# Mutating a nanobody against a bacterial glycosyl transferase family 51 protein

The target was a bacterial glycosyl transferase family 51 domain-containing protein, possibly a single domain of it.

Target sequence: MVVHSPYIWEILMQVPIKIQWEQLCDSVEKLELEIAQTDFPIPTPQMCKLLIVGEDHRFYEHLGVDLFALCRALWKTVFCGVRQGGSTIAMQFVRAVTGRYEKTWRRKFIEIFFAVRLTRYIPKDRLPILYLWIAYYGWGMNNFRQACTRLRINPKSINVFEAAKLVARLKYPEPGECGSEHLEKIQRRGRHLITLANTMSESLKSYGEIQNETF

Starting nanobody, numbered sequentially along the chain: EVQLVESGGGLVQAGDSLRLSCTASGRVFDFGYMAWFRQAPGKEREFVSVIRVSPERIDYADSVRGRFSISADSAKNTVYLQMNSLKPEDTAVYYCAVKFGIRPYRLRNPEYYQHWGQGTQVTVSS

Predicted complex (target, then binder):
Amino acid sequence: MVVHSPYIWEILMQVPIKIQWEQLCDSVEKLELEIAQTDFPIPTPQMCKLLIVGEDHRFYEHLGVDLFALCRALWKTVFCGVRQGGSTIAMQFVRAVTGRYEKTWRRKFIEIFFAVRLTRYIPKDRLPILYLWIAYYGWGMNNFRQACTRLRINPKSINVFEAAKLVARLKYPEPGECGSEHLEKIQRRGRHLITLANTMSESLKSYGEIQNETF
Amino acid sequence: EVQLVESGGGLVQAGDSLRLSCTASGRVFDFGYMAWFRQAPGKEREFVSVIRVSPERIDYADSVRGRFSISADSAKNTVYLQMNSLKPEDTAVYYCAVKFGIRPYRLRNPEYYQHWGQGTQVTVSS
């Protein structure tokens, strides 16, 4: 290679994708072990539903496809200037577990690849729990336990309004000095999430799938 | 703390059937793989079978495929090993184990399992 750009050498010396995948798997293993051993309440199905309606309303529709075909389609979208859609819950989880937030196409591609691969191995009804457990809710709230503690929420008895405000903080993380304007954004988002979840519940009642759960 | 309790071992004659149970504490069926291993006297611990409920993934050692059947009851936090057509070679202490994580290629290797039961003796007389 005649080109001696330091960026080319950095790319060649980067950790192989296979090793990055193994590191992600190790992190997921540790997370699953932590949740299995703790007595601290996990996010409720209600909270998971609020997450799904707000962040990834087609969460149960997208399933395992050919990863290379999907990545090729997404690359065409990026290079053709088409606006990228919102991140799936799986993509947000990969970002949270890896701690990688660089604004590069390579990082985004790896995130998508890992998210698609993860959905083949993690039950769909468990991935929201894993994400909510480690998500960033704001200053001093780097996970679900810290968020409940700081906001003085009893995790054993979280009501729909408390759950909605927690999920709303995923879009509007609470700053250390939270003004009334930012708090109002969180509250508006929370009310919107409840409305979306109720609409989805009413639709699903006609199919008989969610008869035991009401918002 | 995940804890595992095996039961259902005993003495049987060749050709008989036996059903082992393993009851787990904690949220094992939410995230874990549950497996059976066995150890005959003087031998190394060997893989028997493994199950993950969702997505469903079941595997058997070649020596027991077709004779043993693994299943789970999530409501009871219990995994079963139905052992049919037992042979004297099946005599061993049977252990229940749990592995967390998502790697399917580590399922047969006992060193990657984080939690183990105390074992139950199965003896098959000729």

All structures here were modeled, so every effect on binding is a prediction rather than a measurement.

## Round 1: Phe31Ser

The binder's Phe31, in CDR1, lay against the target's Glu32, Ile35, Arg126 and Leu130. Following Phe31Ser, predicted binding was greatly reduced. The variant could not be placed reliably on the target, probably because a small, polar serine could not cover the nonpolar surface beneath the ring. The starting sequence remained the working design.

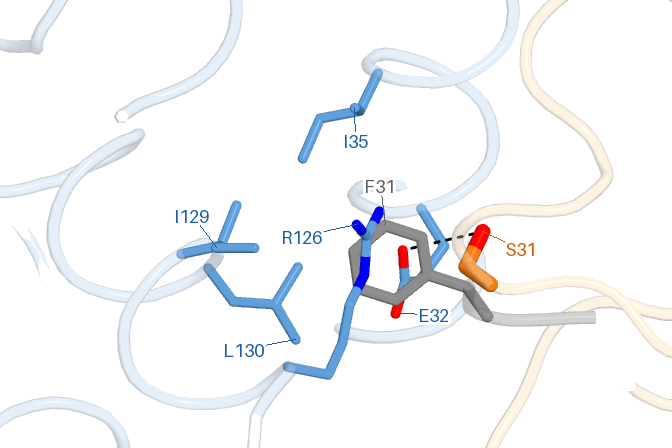
Phe31Ser, with the old side chain gray, the new one orange, and target residues including Glu32, Ile35 and Arg126 blue. Each close-up shows one of several predicted models, with close polar atoms joined by dashes; the description keeps to bonds found in a majority of the models.

## Round 2: Arg27Ile

Arg27, also in CDR1, hydrogen-bonded to the backbone of the target's Ile35 and Thr38 and rested against Ile42. The Arg27Ile variant was predicted to be a far weaker binder than the working design, and was discarded. No dependable complex emerged. Isoleucine's side chain cannot donate hydrogen bonds, which plausibly left that target backbone without a partner.

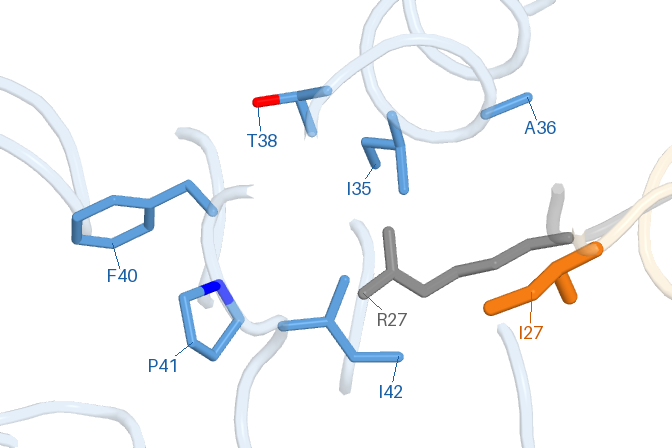
Arg27Ile beside the target's Ile35, Thr38 and Ile42.

## Round 3: Gly26Met and Pro55Val

Gly26 in CDR1 only grazed the target's Ala36, while Pro55 in CDR2 sat against its Tyr121 and Pro123. The predicted change in binding for Gly26Met with Pro55Val was a decrease, and neither was kept.

Met26 merely brushed the target, and Val55 found no lasting partner. Despite some new packing elsewhere, hydrogen bonds from the binder's Arg27, Arg103 and Tyr105 were lost. Glycine and proline both influence loop shape, so either mutation could have been responsible.

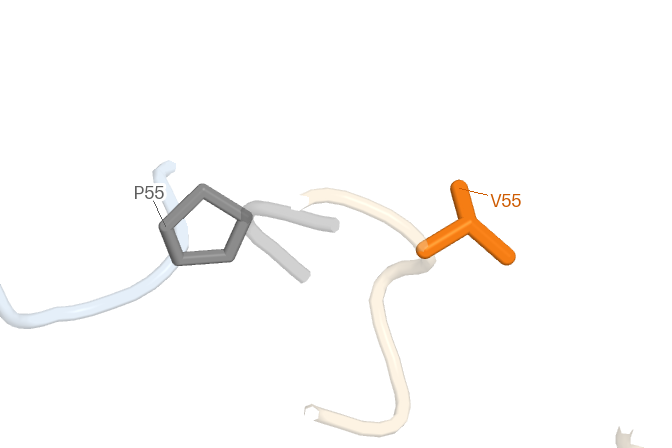
Pro55Val, with the old binder laid onto the new pose and no target residue near enough to draw.

## Round 4: Phe100Asn

Phe100, in CDR3, covered the target's helical residues Glu32, Leu33 and Ala36. What Phe100Asn produced was much weaker predicted binding, so phenylalanine stayed. The modeled binder found no convincing position. A polar amide was probably a poor match for the nonpolar leucine and alanine.

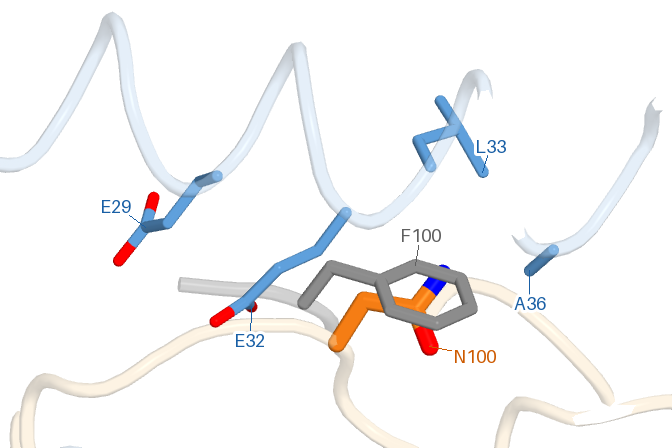
Phe100Asn near the target's Glu32, Leu33 and Ala36.

## Round 5: Ile102Phe

Ile102, in CDR3, touched the target's Trp21, Cys25 and Tyr121. Following Ile102Phe, predicted binding was enhanced, and the variant became the working design.

Phe102 nestled among the target's Cys25, Val28, Glu29, Glu32, Leu118, Tyr121 and Ile122, and its backbone hydrogen-bonded to Glu29 and Glu32. The binder's Arg103 also gained a backbone hydrogen bond to Glu29, although Arg52 lost its bond to the target's Tyr121. The broad ring likely filled this largely hydrophobic site more completely than isoleucine had.

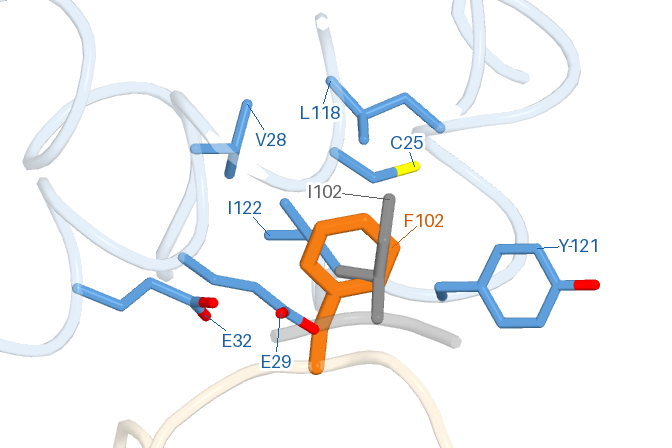
Ile102Phe among the target's Cys25, Val28, Leu118, Tyr121 and Ile122.

## Round 6: Phe100Met

The binder's Phe100 now rested on the target's Leu33 and Ala36. The Phe100Met variant was about level with the working design in predicted binding and was not adopted. Methionine retained only the Leu33 contact. Considered alongside asparagine, it suggested that nonpolar character mattered more here than an aromatic ring.

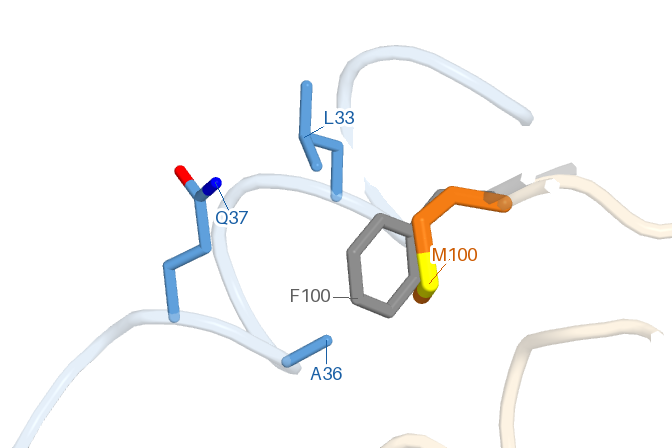
Phe100Met beside the target's Leu33, Ala36 and Gln37.

## Round 7: Ser54Gln and Phe102His

Ser54 in CDR2 made glancing contact with the target's Pro123 and Arg126, while Phe102 filled the site around Val28 and Tyr121. The predicted change for Ser54Gln with Phe102His was a large decrease in binding, and both were dropped. No trustworthy arrangement was found. Burying a polar histidine may have been costly, but its effect could not be separated from that of the glutamine.

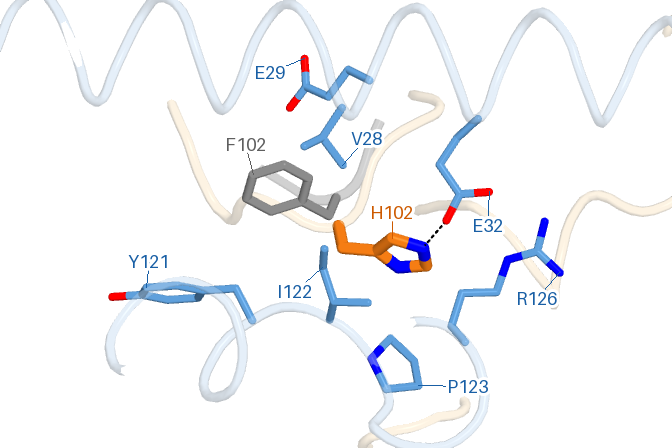
Phe102His near the target's Val28, Glu32, Tyr121 and Ile122.

## Round 8: Phe31Ser

This mutation returned in the design carrying Phe102, where Phe31 touched the target's Glu32, Ile35, Ala36 and Arg126. What Phe31Ser produced this time was weaker predicted binding, and it was set aside.

A complex was still modeled, but Ser31 touched only Glu32, and the binder's Arg27 lost its packing against the target's Ala36 and Ile42. Serine again seemed too small, though Phe102 may have cushioned the loss.

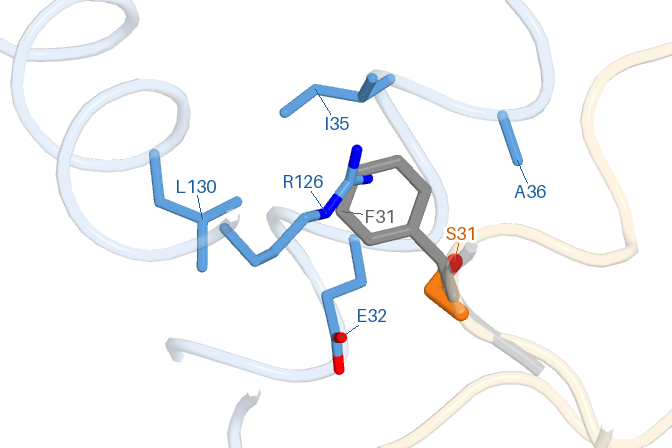
Phe31Ser near the target's Glu32, Ile35, Ala36 and Arg126.

## Round 9: Arg27Thr

The binder's Arg27 hydrogen-bonded to the backbone of the target's Ile35, Ala36 and Thr38, and lay along Ala36 and Ile42. Following Arg27Thr, predicted binding was reduced, so arginine was retained. Thr27 made no persistent contact. Its hydroxyl can donate a hydrogen bond, but probably could not reach the spot where the target's helix gives way to a loop.

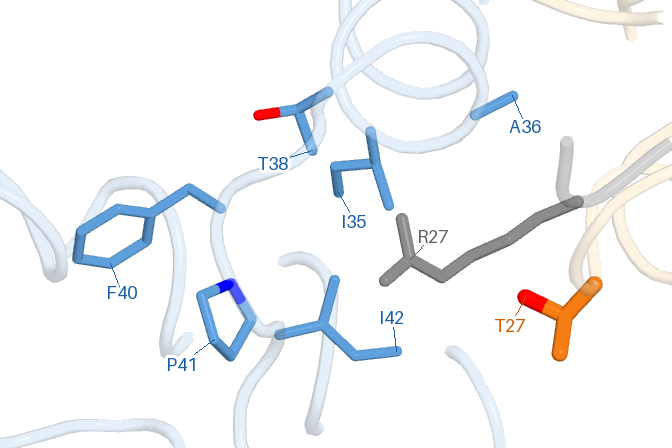
Arg27Thr beside the target's Ile35, Ala36, Thr38 and Ile42.

## Round 10: Phe29Ser and Phe102Tyr

Phe29 in CDR1 had no regular contact with the target, whereas Phe102 was surrounded by target residues including Val28, Leu118 and Ile122. The variant with Phe29Ser and Phe102Tyr was predicted to be a far weaker binder, and neither mutation went forward.

Its placement was unreliable. Tyrosine's hydroxyl might have crowded the hydrophobic site, or losing Phe29 might have undermined CDR1 from within. The paired change could not distinguish these explanations.

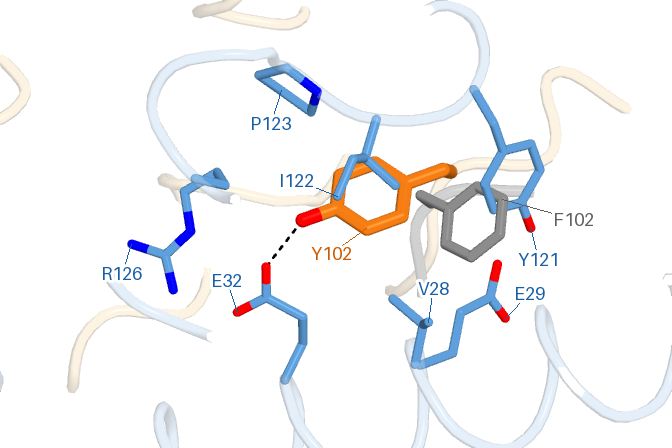
Phe102Tyr near the target's Val28, Tyr121, Ile122 and Pro123.

## Round 11: Gly101Asn

Gly101, in CDR3, just skimmed the target's Glu29 and Glu32. The predicted change in binding for Gly101Asn was a steep decrease, and glycine stayed. No credible complex was obtained, which such light contacts hardly explained. Possibly the loop needed glycine's backbone freedom, or had no room for a side chain so near the target's helix.

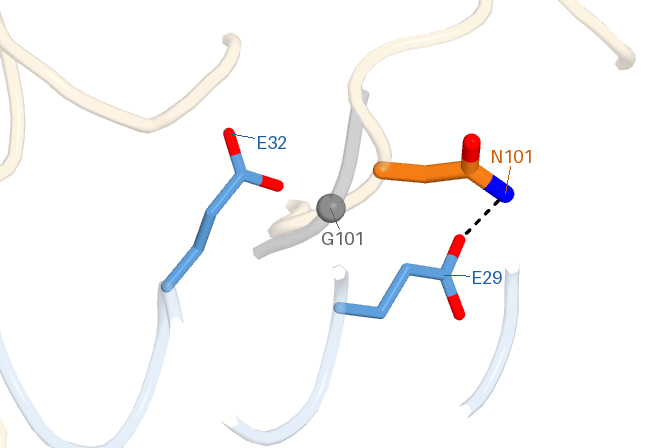
Gly101Asn beside the target's Glu29 and Glu32.

## Round 12: Phe31Leu

The binder's Phe31 still spanned the target's Glu32, Ile35, Ala36 and Arg126. What Phe31Leu produced was essentially unaltered predicted binding, and the working design stood.

Leu31 touched Glu32 and Ala36, and the binder shifted. Its Arg27 lost hydrogen bonds to the target backbone, while Pro55 and Pro104 gained contact with the target's Tyr121 and Tyr105 bonded to Glu22. Leucine apparently supplied enough nonpolar bulk, with the gains offsetting the losses.

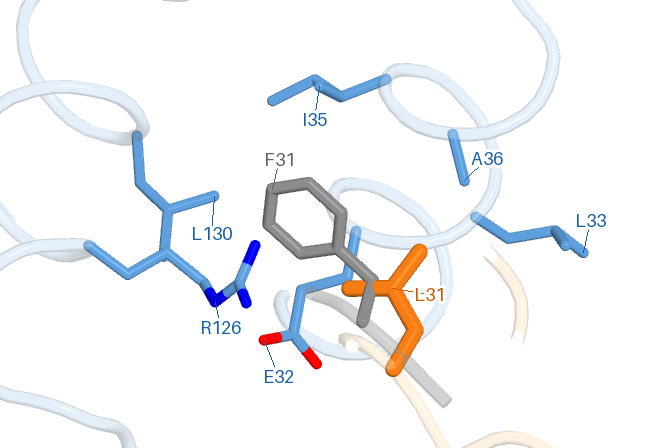
Phe31Leu near the target's Glu32, Ile35, Ala36 and Arg126.

## Round 13: Ser54Asn and Phe100Ile

The binder's Ser54 lay at the fringe of the target's Pro123 and Arg126, and Phe100 sat on Leu33 and Ala36. Following Ser54Asn with Phe100Ile, predicted binding was greatly enhanced, and both entered the working design.

Asn54 leaned on Pro123 and hydrogen-bonded to the target's Asp125. Ile100 kept Leu33 and Ala36 and added Glu32, while the binder's Lys99 formed a salt bridge with the target's Glu29. Asparagine may have supplied a well-placed donor, and the more compact isoleucine may have let CDR3 settle closer. Neither was tested alone, so the credit belonged to the pair.

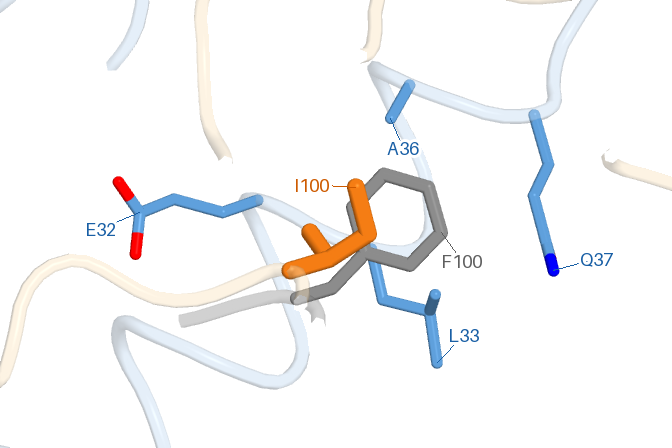
Phe100Ile beside the target's Glu32, Leu33 and Ala36.

## Round 14: Phe102Met

The binder's Phe102 still bridged the target's Cys25 and Val28 on one side and Leu118, Tyr121 and Ile122 on the other. The Phe102Met variant was predicted to bind far more weakly than the working design and was rejected.

Met102 kept a backbone hydrogen bond to Glu32 but packed only against the target's Pro123, and the binder's Arg103 lost its salt bridge to Asp26. A flexible nonpolar chain seemed unable to replace the broad, rigid ring.

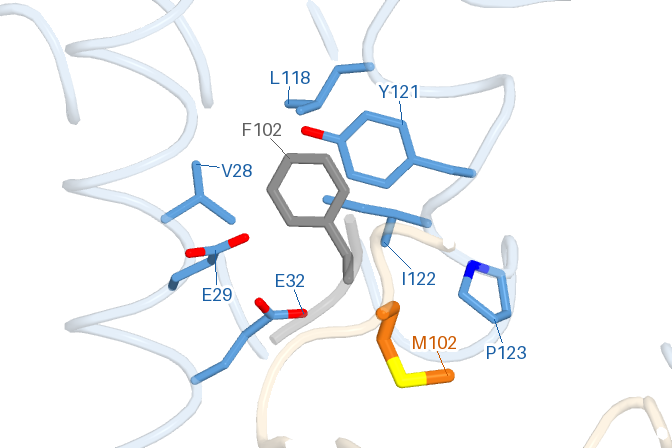
Phe102Met near the target's Val28, Leu118, Tyr121 and Pro123.

## Round 15: Arg27Tyr

By now the binder's Arg27 hydrogen-bonded to the backbone of the target's Ile35, Ala36, Thr38 and Phe40. The predicted change in binding for Arg27Tyr was a decrease, so arginine remained.

Tyr27 kept the backbone bond to Ala36, lay against Thr38 and Ile42, and bonded to the Ile42 backbone. The other bonds vanished, as did the salt bridge from the binder's Lys99. Tyrosine had reach, but its hydroxyl probably could not match arginine's spread of donors.

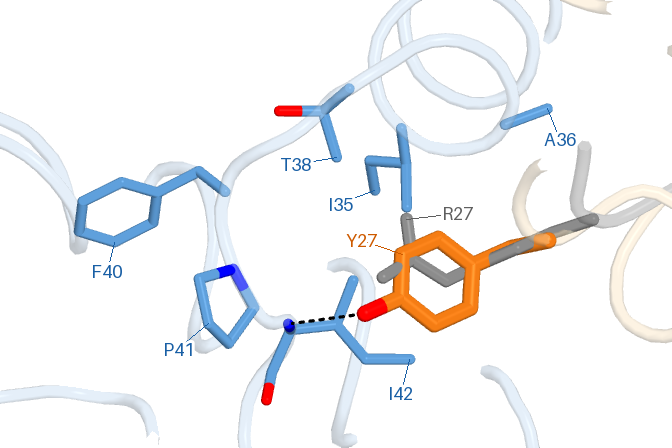
Arg27Tyr beside the target's Ile35, Thr38, Phe40 and Ile42.

## Round 16: Phe102Val

The binder's Phe102 remained lodged among the target's Cys25, Val28, Leu118, Tyr121 and Ile122. What Phe102Val produced was much weaker predicted binding, and phenylalanine was kept. The variant could not be positioned with any certainty. Valine, smaller even than the original isoleucine, likely left much of the site empty.

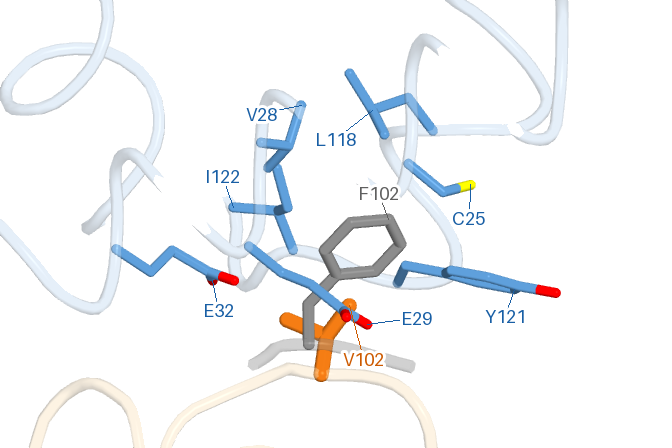
Phe102Val near the target's Cys25, Val28, Leu118 and Tyr121.

## What the predictions favor

The best design carried Ser54Asn, Phe100Ile and Ile102Phe. It was predicted to bind far better than the starting nanobody, with moderate confidence in the modeled interface.

Final sequence: EVQLVESGGGLVQAGDSLRLSCTASGRVFDFGYMAWFRQAPGKEREFVSVIRVNPERIDYADSVRGRFSISADSAKNTVYLQMNSLKPEDTAVYYCAVKIGFRPYRLRNPEYYQHWGQGTQVTVSS

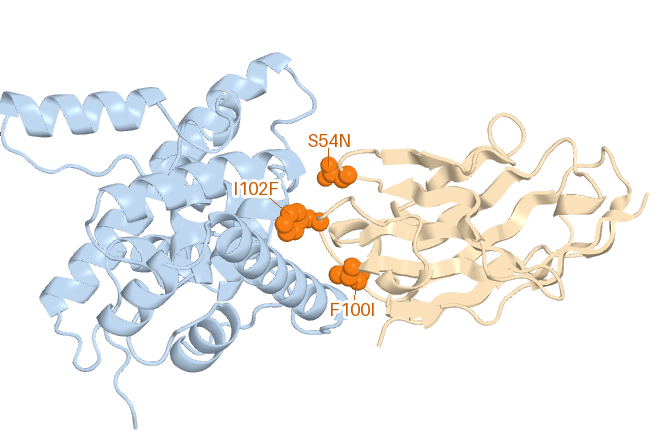
The final complex, with the target pale blue, the binder pale orange, and side chains that differ from the start as orange spheres.

The predictions favored phenylalanine at binder position 102, filling the target's hydrophobic site around Val28, Leu118 and Tyr121. They favored a bulky nonpolar residue at 31, either phenylalanine or leucine, and a nonpolar one at 100, over the target's Leu33 and Ala36. Isoleucine at 100 did best when paired with Asn54, which reached the target's Asp125.

Among polar contacts, they favored Arg27 for its hydrogen bonds to the target backbone from Ile35 to Phe40. The binder's Lys99 and Arg103 also complemented the target's acidic patch of Glu22, Asp26 and Glu29, and its Asp30 paired with the target's Arg126, although these positions were never varied.

The predictions argued against small polar residues at binder positions 31 and 100, aliphatic residues at 102, and replacing Arg27 or Gly101. Histidine or tyrosine at 102 and changes at 26, 29 or 55 were also disfavored, though only as parts of paired mutations.